User: The target is a secretion system C-terminal sorting domain-containing protein from Ignavibacteria. How does the starting minibinder sit on it?

Target: MDGDLESVTSAEVSCGTNATNKRNPGIEQIEPLEYSLENNYPNPFNPSTSISYSIREMGLVTLKIFDVLGREVSVLVNEMKEPGKYSINFDASKLSSGVYIYYINAGNFTSSKKMILTK

Starting design: SSEEDEEEEDLLELERLIDELLEEFYKYMQERKNNGDKTPEEIFEEFLKYFQKVTEEFEERIEKRRKKKKKKD

The predicted pose of the binder on its target:
Amino acid sequence: MDGDLESVTSAEVSCGTNATNKRNPGIEQIEPLEYSLENNYPNPFNPSTSISYSIREMGLVTLKIFDVLGREVSVLVNEMKEPGKYSINFDASKLSSGVYIYYINAGNFTSSKKMILTK
Amino acid sequence: SSEEDEEEEDLLELERLIDELLEEFYKYMQERKNNGDKTPEEIFEEFLKYFQKVTEEFEERIEKRRKKKKKKD
Repeated sequence: MDGDLESVTSAEVSCGTNATNKRNPGIEQIEPLEYSLENNYPNPFNPSTSISYSIREMGLVTLKIFDVLGREVSVLVNEMKEPGKYSINFDASKLSSGVYIYYINAGNFTSSKKMILTK
Repeated sequence: SSEEDEEEEDLLELERLIDELLEEFYKYMQERKNNGDKTPEEIFEEFLKYFQKVTEEFEERIEKRRKKKKKKD
């Protein structure tokens, strides 16, 4: 009878804050979702990089890549997305070294950033 | 070589120009959000045309600079 019910409860409670810290060492699980477009990583890159973004409300998301002449070279995302944090890989193995722009649109949220391909 | 140093400097200038253009675009979008009747996509398309003009003018200036140096040699 010595604390066995409390021990079982403690094991189940350990799935809370401690489990969150172990599964995901970042603090994004605690903070509310916001729209964002993050710097790509790696940058400079060759030939692949990861582009991360966050969506606050369900809606159509477009994520497009342009060259410095404003030509669309790729569309990475063009679909309805639930709220959440996302990451997508961009493979530029068929593109030339240079500067590229990635642009996101999600309803009223828009953002753009540059990335540098060094082959 | 001084040509390799100039190419690095030109790339740094291009990178700064692109950063400035993206900052201008962000500010323009904020202003249009309040008073514009254009969609974000339409505004971005107009920005891309402006962006293209600025980068082409930059490349023309670089070409002129290289021609001046060739005459000097």

Reply: Every structure and binding outcome here is computed rather than measured. Two binder helices lie against the target's strands and loops. On the first, E15 and D19 form salt bridges with target K114, while I18, L22, F25 and M29 cover target V99, K113, Y103 and T110, respectively. On the second, P40 touches target T110, F44 and L48 meet target F66, and F51, Q52 and T55 reach the loop at target V68 and L69.

User: Would you keep the binder mutant I18L+F44H or drop it?

Reply: Drop it; predicted binding suffers. Binder I18 originally rests against target V99 and K114, and binder F44 against target F66 and Y103. The mutant has no reliable pose. Histidine may be too polar for that aromatic patch, but either mutation could be responsible.

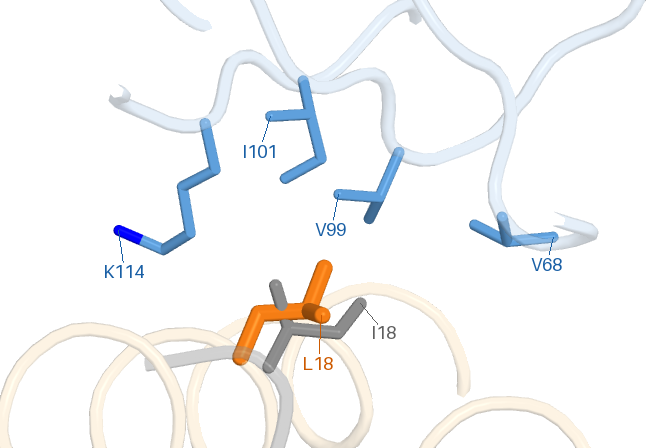
I18L near target V68, V99, I101 and K114, with the old side chain gray, the new one orange and target residues blue. Throughout, dashed lines are the polar contacts of just the one model drawn; some don't hold up in repeat predictions, and the text doesn't count them.

User: Does P40W improve on the starting design?

Reply: No, predicted binding declines. Binder P40 touches target T110, whereas the mutant cannot be placed with confidence. Tryptophan may be too bulky here, or proline's rigid backbone may matter.

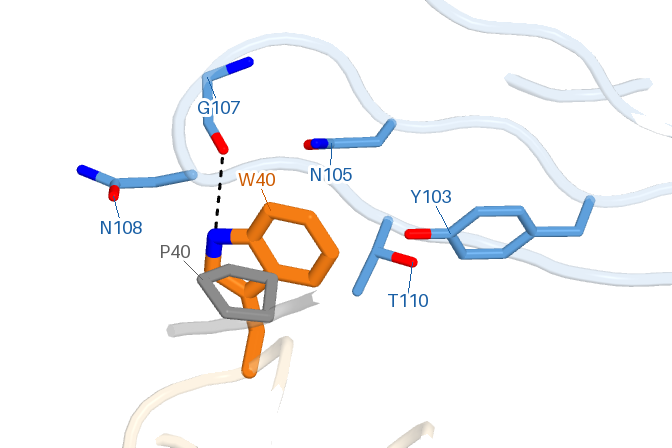
P40W near target Y103, N105 and T110.

User: If we make M29Q+E56D, do we lose affinity?

Reply: No, predicted affinity holds. Binder Q29 replaces methionine's packing against target T110 with a hydrogen bond, and binder E41 gains one to target N105. Binder residue 56 only grazes target L69 either way. The new bonds bring no clear advantage, so the starting design stays.

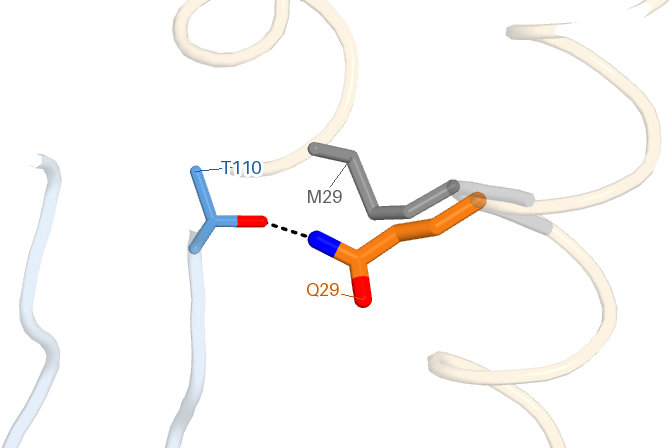
M29Q beside target T110.

User: Is Q52L+E56D one to keep?

Reply: No, modelled binding suffers. Binder Q52 originally lies against target L69, which binder E56 just brushes, and the mutant's placement is uncertain. Since E56D is tolerated alongside M29Q, suspicion falls on leucine replacing the polar glutamine, though that is an inference.

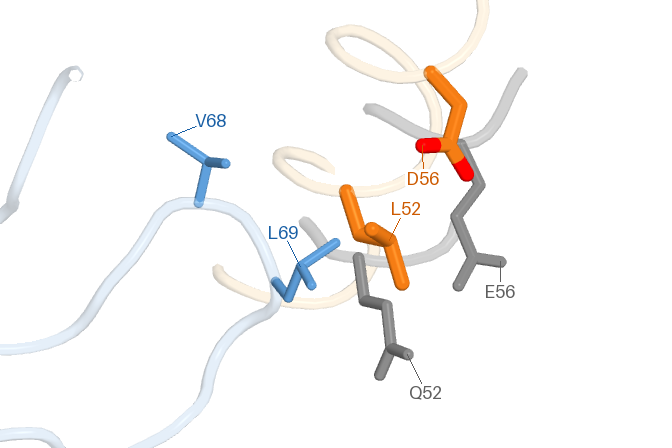
Q52L+E56D near target V68 and L69.

User: Does I18L+P40V bind better than the best design so far?

Reply: No, it is predicted to bind worse. It alters the binder's contacts with target V99, K114 and T110, and no dependable pose emerges. Both mutants containing I18L fare worse, suggesting that isoleucine's shape matters, but neither isolates it.

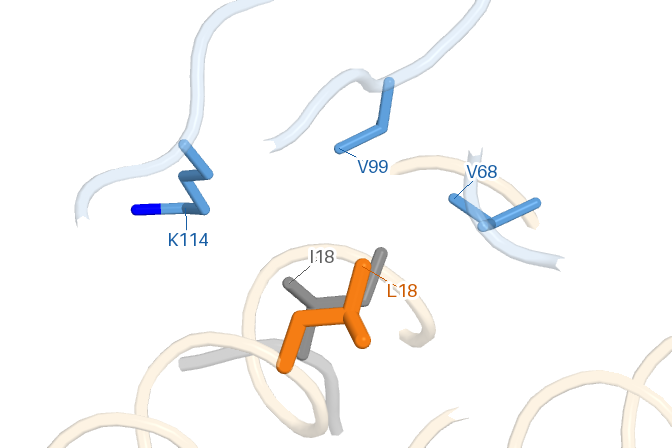
I18L near target V68, V99 and K114.

User: Does F44L+T55M cost us affinity?

Reply: No, we gain predicted affinity, and this becomes the best design so far. Binder L44 still meets target F66 and Y103, so that contact needs no aromatic ring. Binder M55 trades threonine's hydrogen bond to the backbone of target V68 for packing against that residue, while binder Q52 loses its packing on target L69. Both new side chains plausibly suit these nonpolar surfaces, but their contributions cannot be separated.

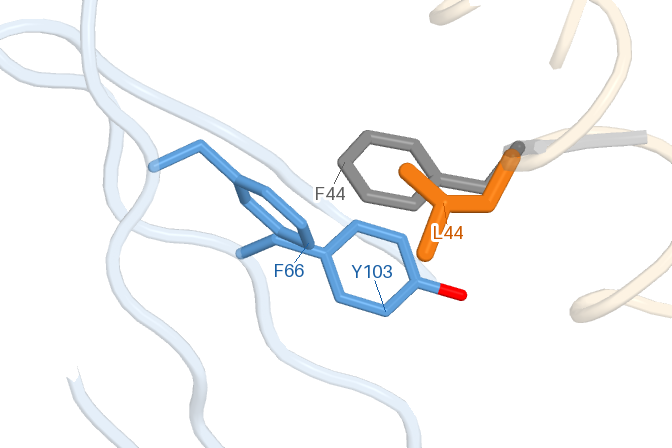
F44L beside target F66 and Y103.

User: Would you keep or drop D19A on top of that?

Reply: Drop it; predicted binding suffers badly. Binder D19 lies against target K114 and pairs with its positive charge. Alanine cannot form that salt bridge, which probably explains the loss, although the mutant gives no trustworthy pose to inspect.

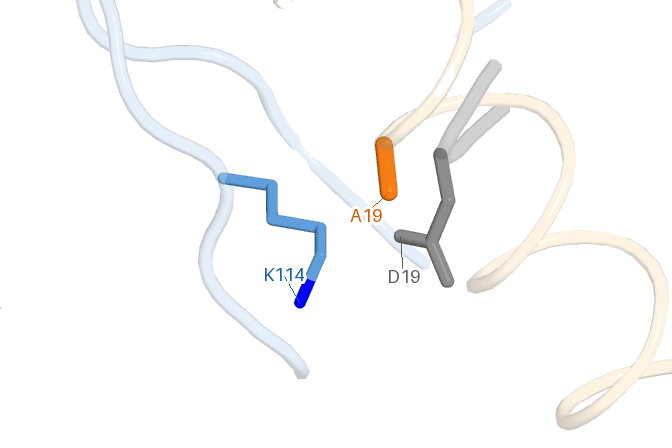
D19A beside target K114.

User: Is binding improved with P40Y+Q52Y?

Reply: No, computed binding declines sharply. In the best design so far, binder P40 rests on target N105 and binder Q52 skims target L69. The mutant has no convincing placement. As with P40W, a large ring may fit poorly at position 40, though both mutations could contribute.

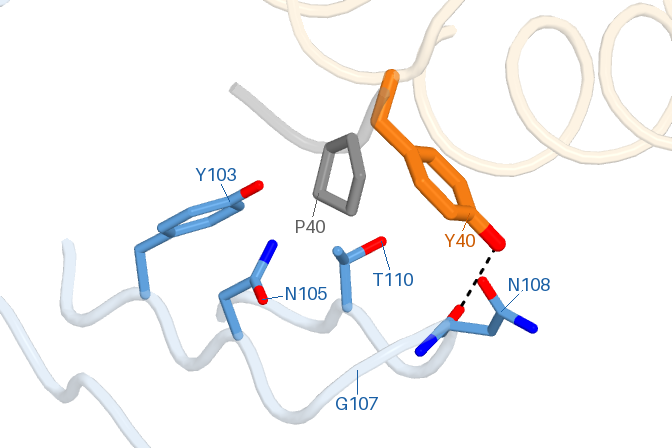
P40Y near target Y103, N105 and T110.

User: If we make K33I+F51Y, does affinity fall?

Reply: No, predicted affinity rises greatly, and both mutations carry forward. Binder I33 settles against target N108, which the lysine hardly reaches. Binder Y51 retains phenylalanine's contacts with target V68 and I101, adds target L69 and G70, and hydrogen-bonds to the backbone of V68. Binder Q52 also gains contact with target G70. Tyrosine seems suited to a loop offering both nonpolar side chains and backbone partners, but this mutant alone cannot divide the credit.

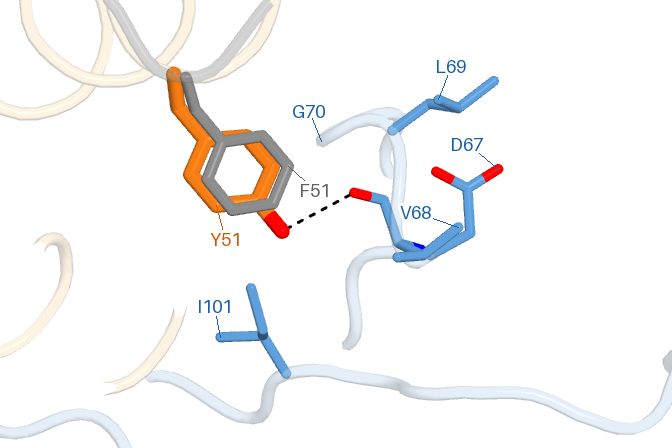
F51Y beside target V68, L69, G70 and I101.

User: Should I18F be kept or dropped?

Reply: Dropped; binding is expected to be much weaker. Binder I18 fits among target V99, I101 and K114, while the mutant cannot be positioned reliably. Phenylalanine is also hydrophobic, so size or shape is the likely problem.

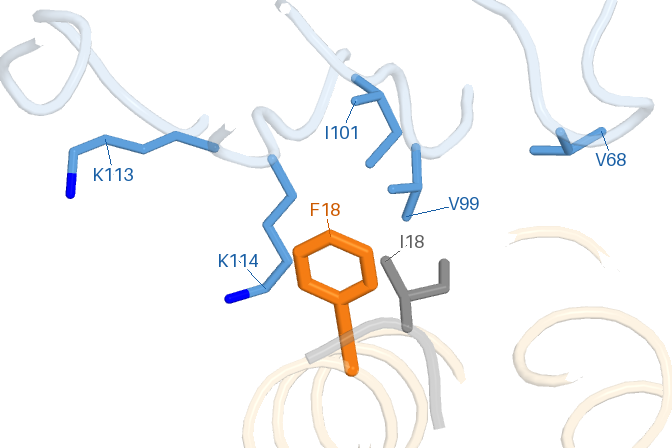
I18F near target V99, I101 and K114.

User: Compared with the best design so far, does E59F improve binding?

Reply: Yes, predicted binding improves, so E59F is retained. Binder E59 scarcely meets target L69, whereas F59 lies against both target V68 and L69. A nonpolar ring probably covers these hydrophobic side chains better than a charged carboxylate can.

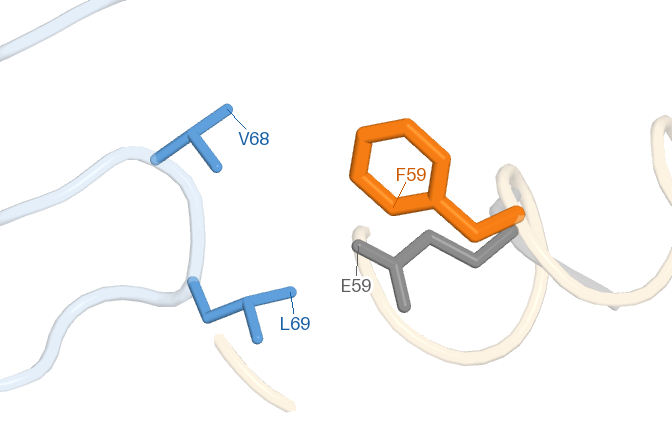
E59F beside target V68 and L69, with the old binder laid onto the new pose.

User: Do we lose affinity with P40G+Y51F?

Reply: Yes, modelled affinity falls steeply. Binder G40 gives up proline's contact with target N105 and only brushes target Y103. Binder F51 loses the hydrogen bond to target V68 and the contact with target L69, and binder L14 also leaves target V68. This supports a role for tyrosine's hydroxyl, though the glycine may share the blame.

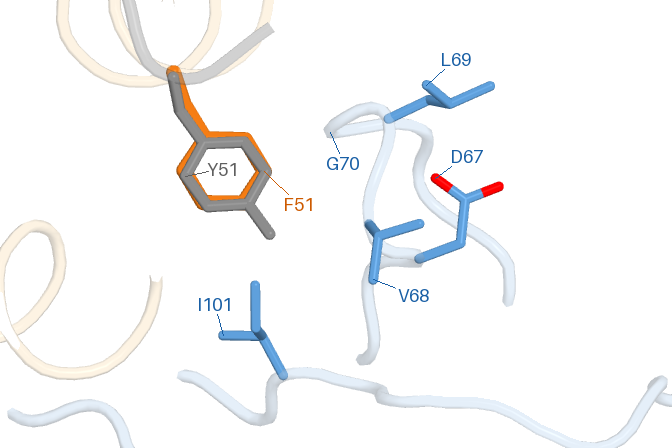
Y51F beside target V68, L69, G70 and I101.

User: Would you keep E15L?

Reply: Either way; predicted binding hardly shifts, and the mutation is not carried forward. By now binder E15 touches target K114 without its original salt bridge, which may be why its charge is dispensable. Leucine keeps that contact and adds target V99 and I116, with no evident benefit.

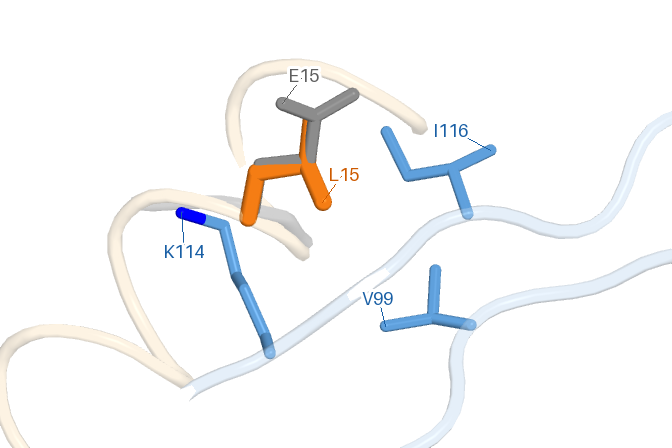
E15L near target V99, K114 and I116.

User: Does E23D+Y51W bind more tightly?

Reply: No, predicted binding declines. Binder residue 23 has no lasting target contact in either form. Binder W51 still hydrogen-bonds to the backbone of target V68 and touches target L69 and I101, but stops packing against V68 and G70. Contacts also shift along the binder's first helix, where I18 loses target I101. The larger ring may seat the binder differently, although E23D cannot be excluded.

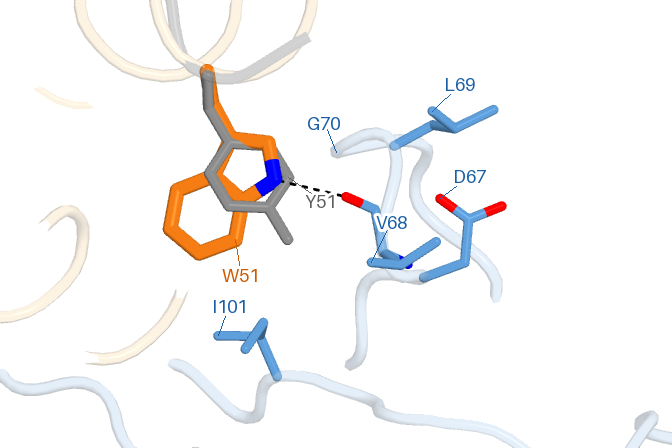
Y51W beside target V68, L69, G70 and I101.

User: Would P40G+I43V lower affinity?

Reply: Yes, computed affinity falls. Binder G40 only grazes target Y103 and N105, where proline rests against N105. Binder I18 and L22 lose target I101 and S112, respectively. Binder residue 43 makes no consistent target contact before or after, so the missing proline is the likelier cause, though unproven.

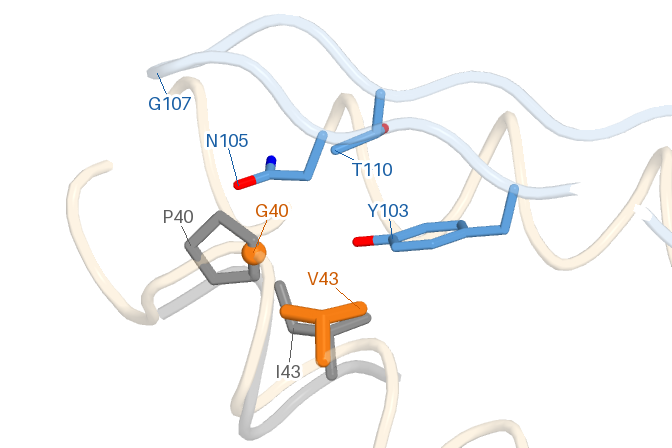
P40G+I43V near target Y103, N105, G107 and T110.

User: Do we keep or drop L44N?

Reply: Drop it; predicted binding suffers severely. Binder L44 covers target F66 and Y103, and the mutant yields no credible pose. Asparagine is similar in size but polar, suggesting that this patch needs a hydrophobic partner, as the mutant containing F44H also hints.

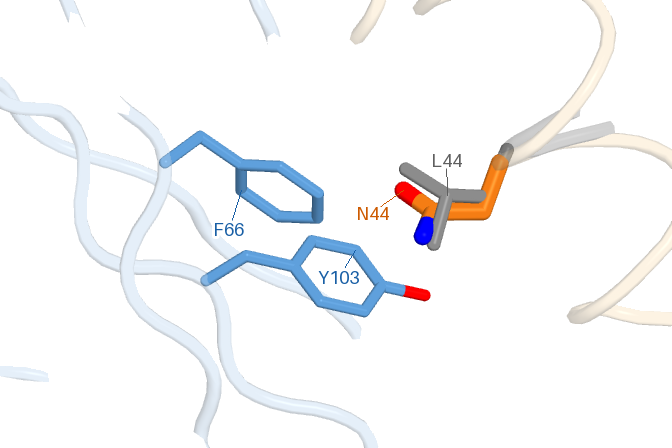
L44N beside target F66 and Y103, with the mutant laid onto the earlier design's pose.

User: Does Q52Y alone improve on the best design so far?

Reply: No, predicted binding is on a par, so glutamine stays. Binder Q52 touches target G70 and hydrogen-bonds to its backbone. Tyrosine instead leans on target L69, perhaps compensating, while binder I18 loses target I101. This tolerance points toward P40Y as the problem in P40Y+Q52Y, although the surrounding design has changed.

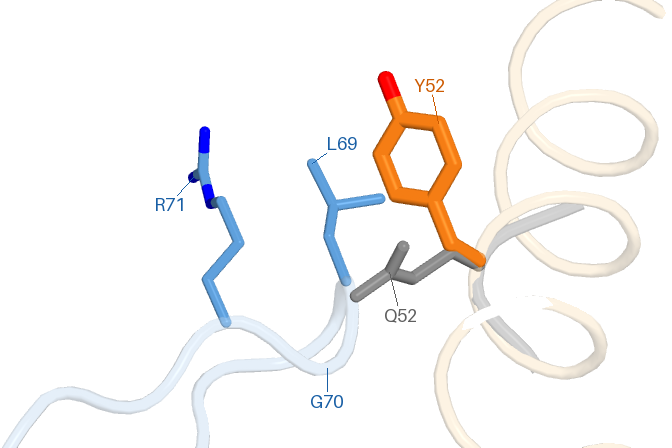
Q52Y near target L69, G70 and R71.

User: Which design is best overall, and what does this target want?

Reply: The best carries K33I+F44L+F51Y+T55M+E59F. It has a confidently modelled interface and is predicted to bind far better than the start.

Final design: SSEEDEEEEDLLELERLIDELLEEFYKYMQERINNGDKTPEEILEEFLKYYQKVMEEFFERIEKRRKKKKKKD

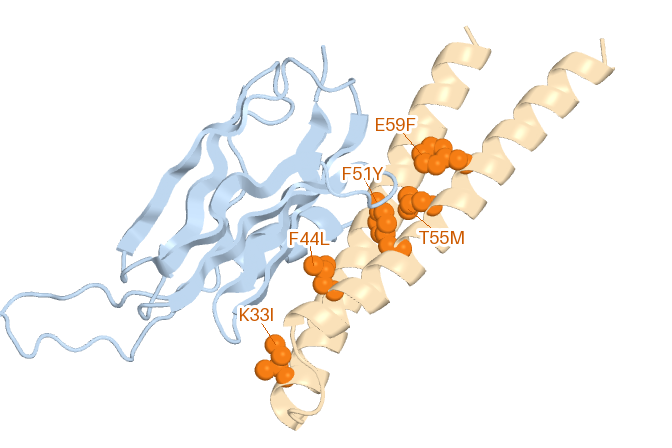
The whole final complex, with the target pale blue, the binder pale orange and side chains that differ from the start as orange spheres.

On the binder's first helix, the predictions favor an acidic D19 opposite target K114 and a branched, nonpolar I18 against target V99 and I101. Binder L22, F25, M29 and I33 continue that packing toward target N108. On the second helix, they favor compact P40 beside target N105, and hydrophobic L44 and L48 over target F66.

At the target's V68 to G70 loop, they favor binder Y51, which combines packing with a backbone hydrogen bond, and the nonpolar ring of binder F59. Binder M55 has no steady contact in the final complex, so its role is uncertain. Binder positions 15, 29 and 52 tolerate some change, but added contacts alone do not ensure a predicted gain.

The predictions argue against removing the binder's charge at 19, placing a polar residue at 44, putting bulky rings at 18 or 40, and, less certainly, using glycine at 40 or another aromatic in place of Y51.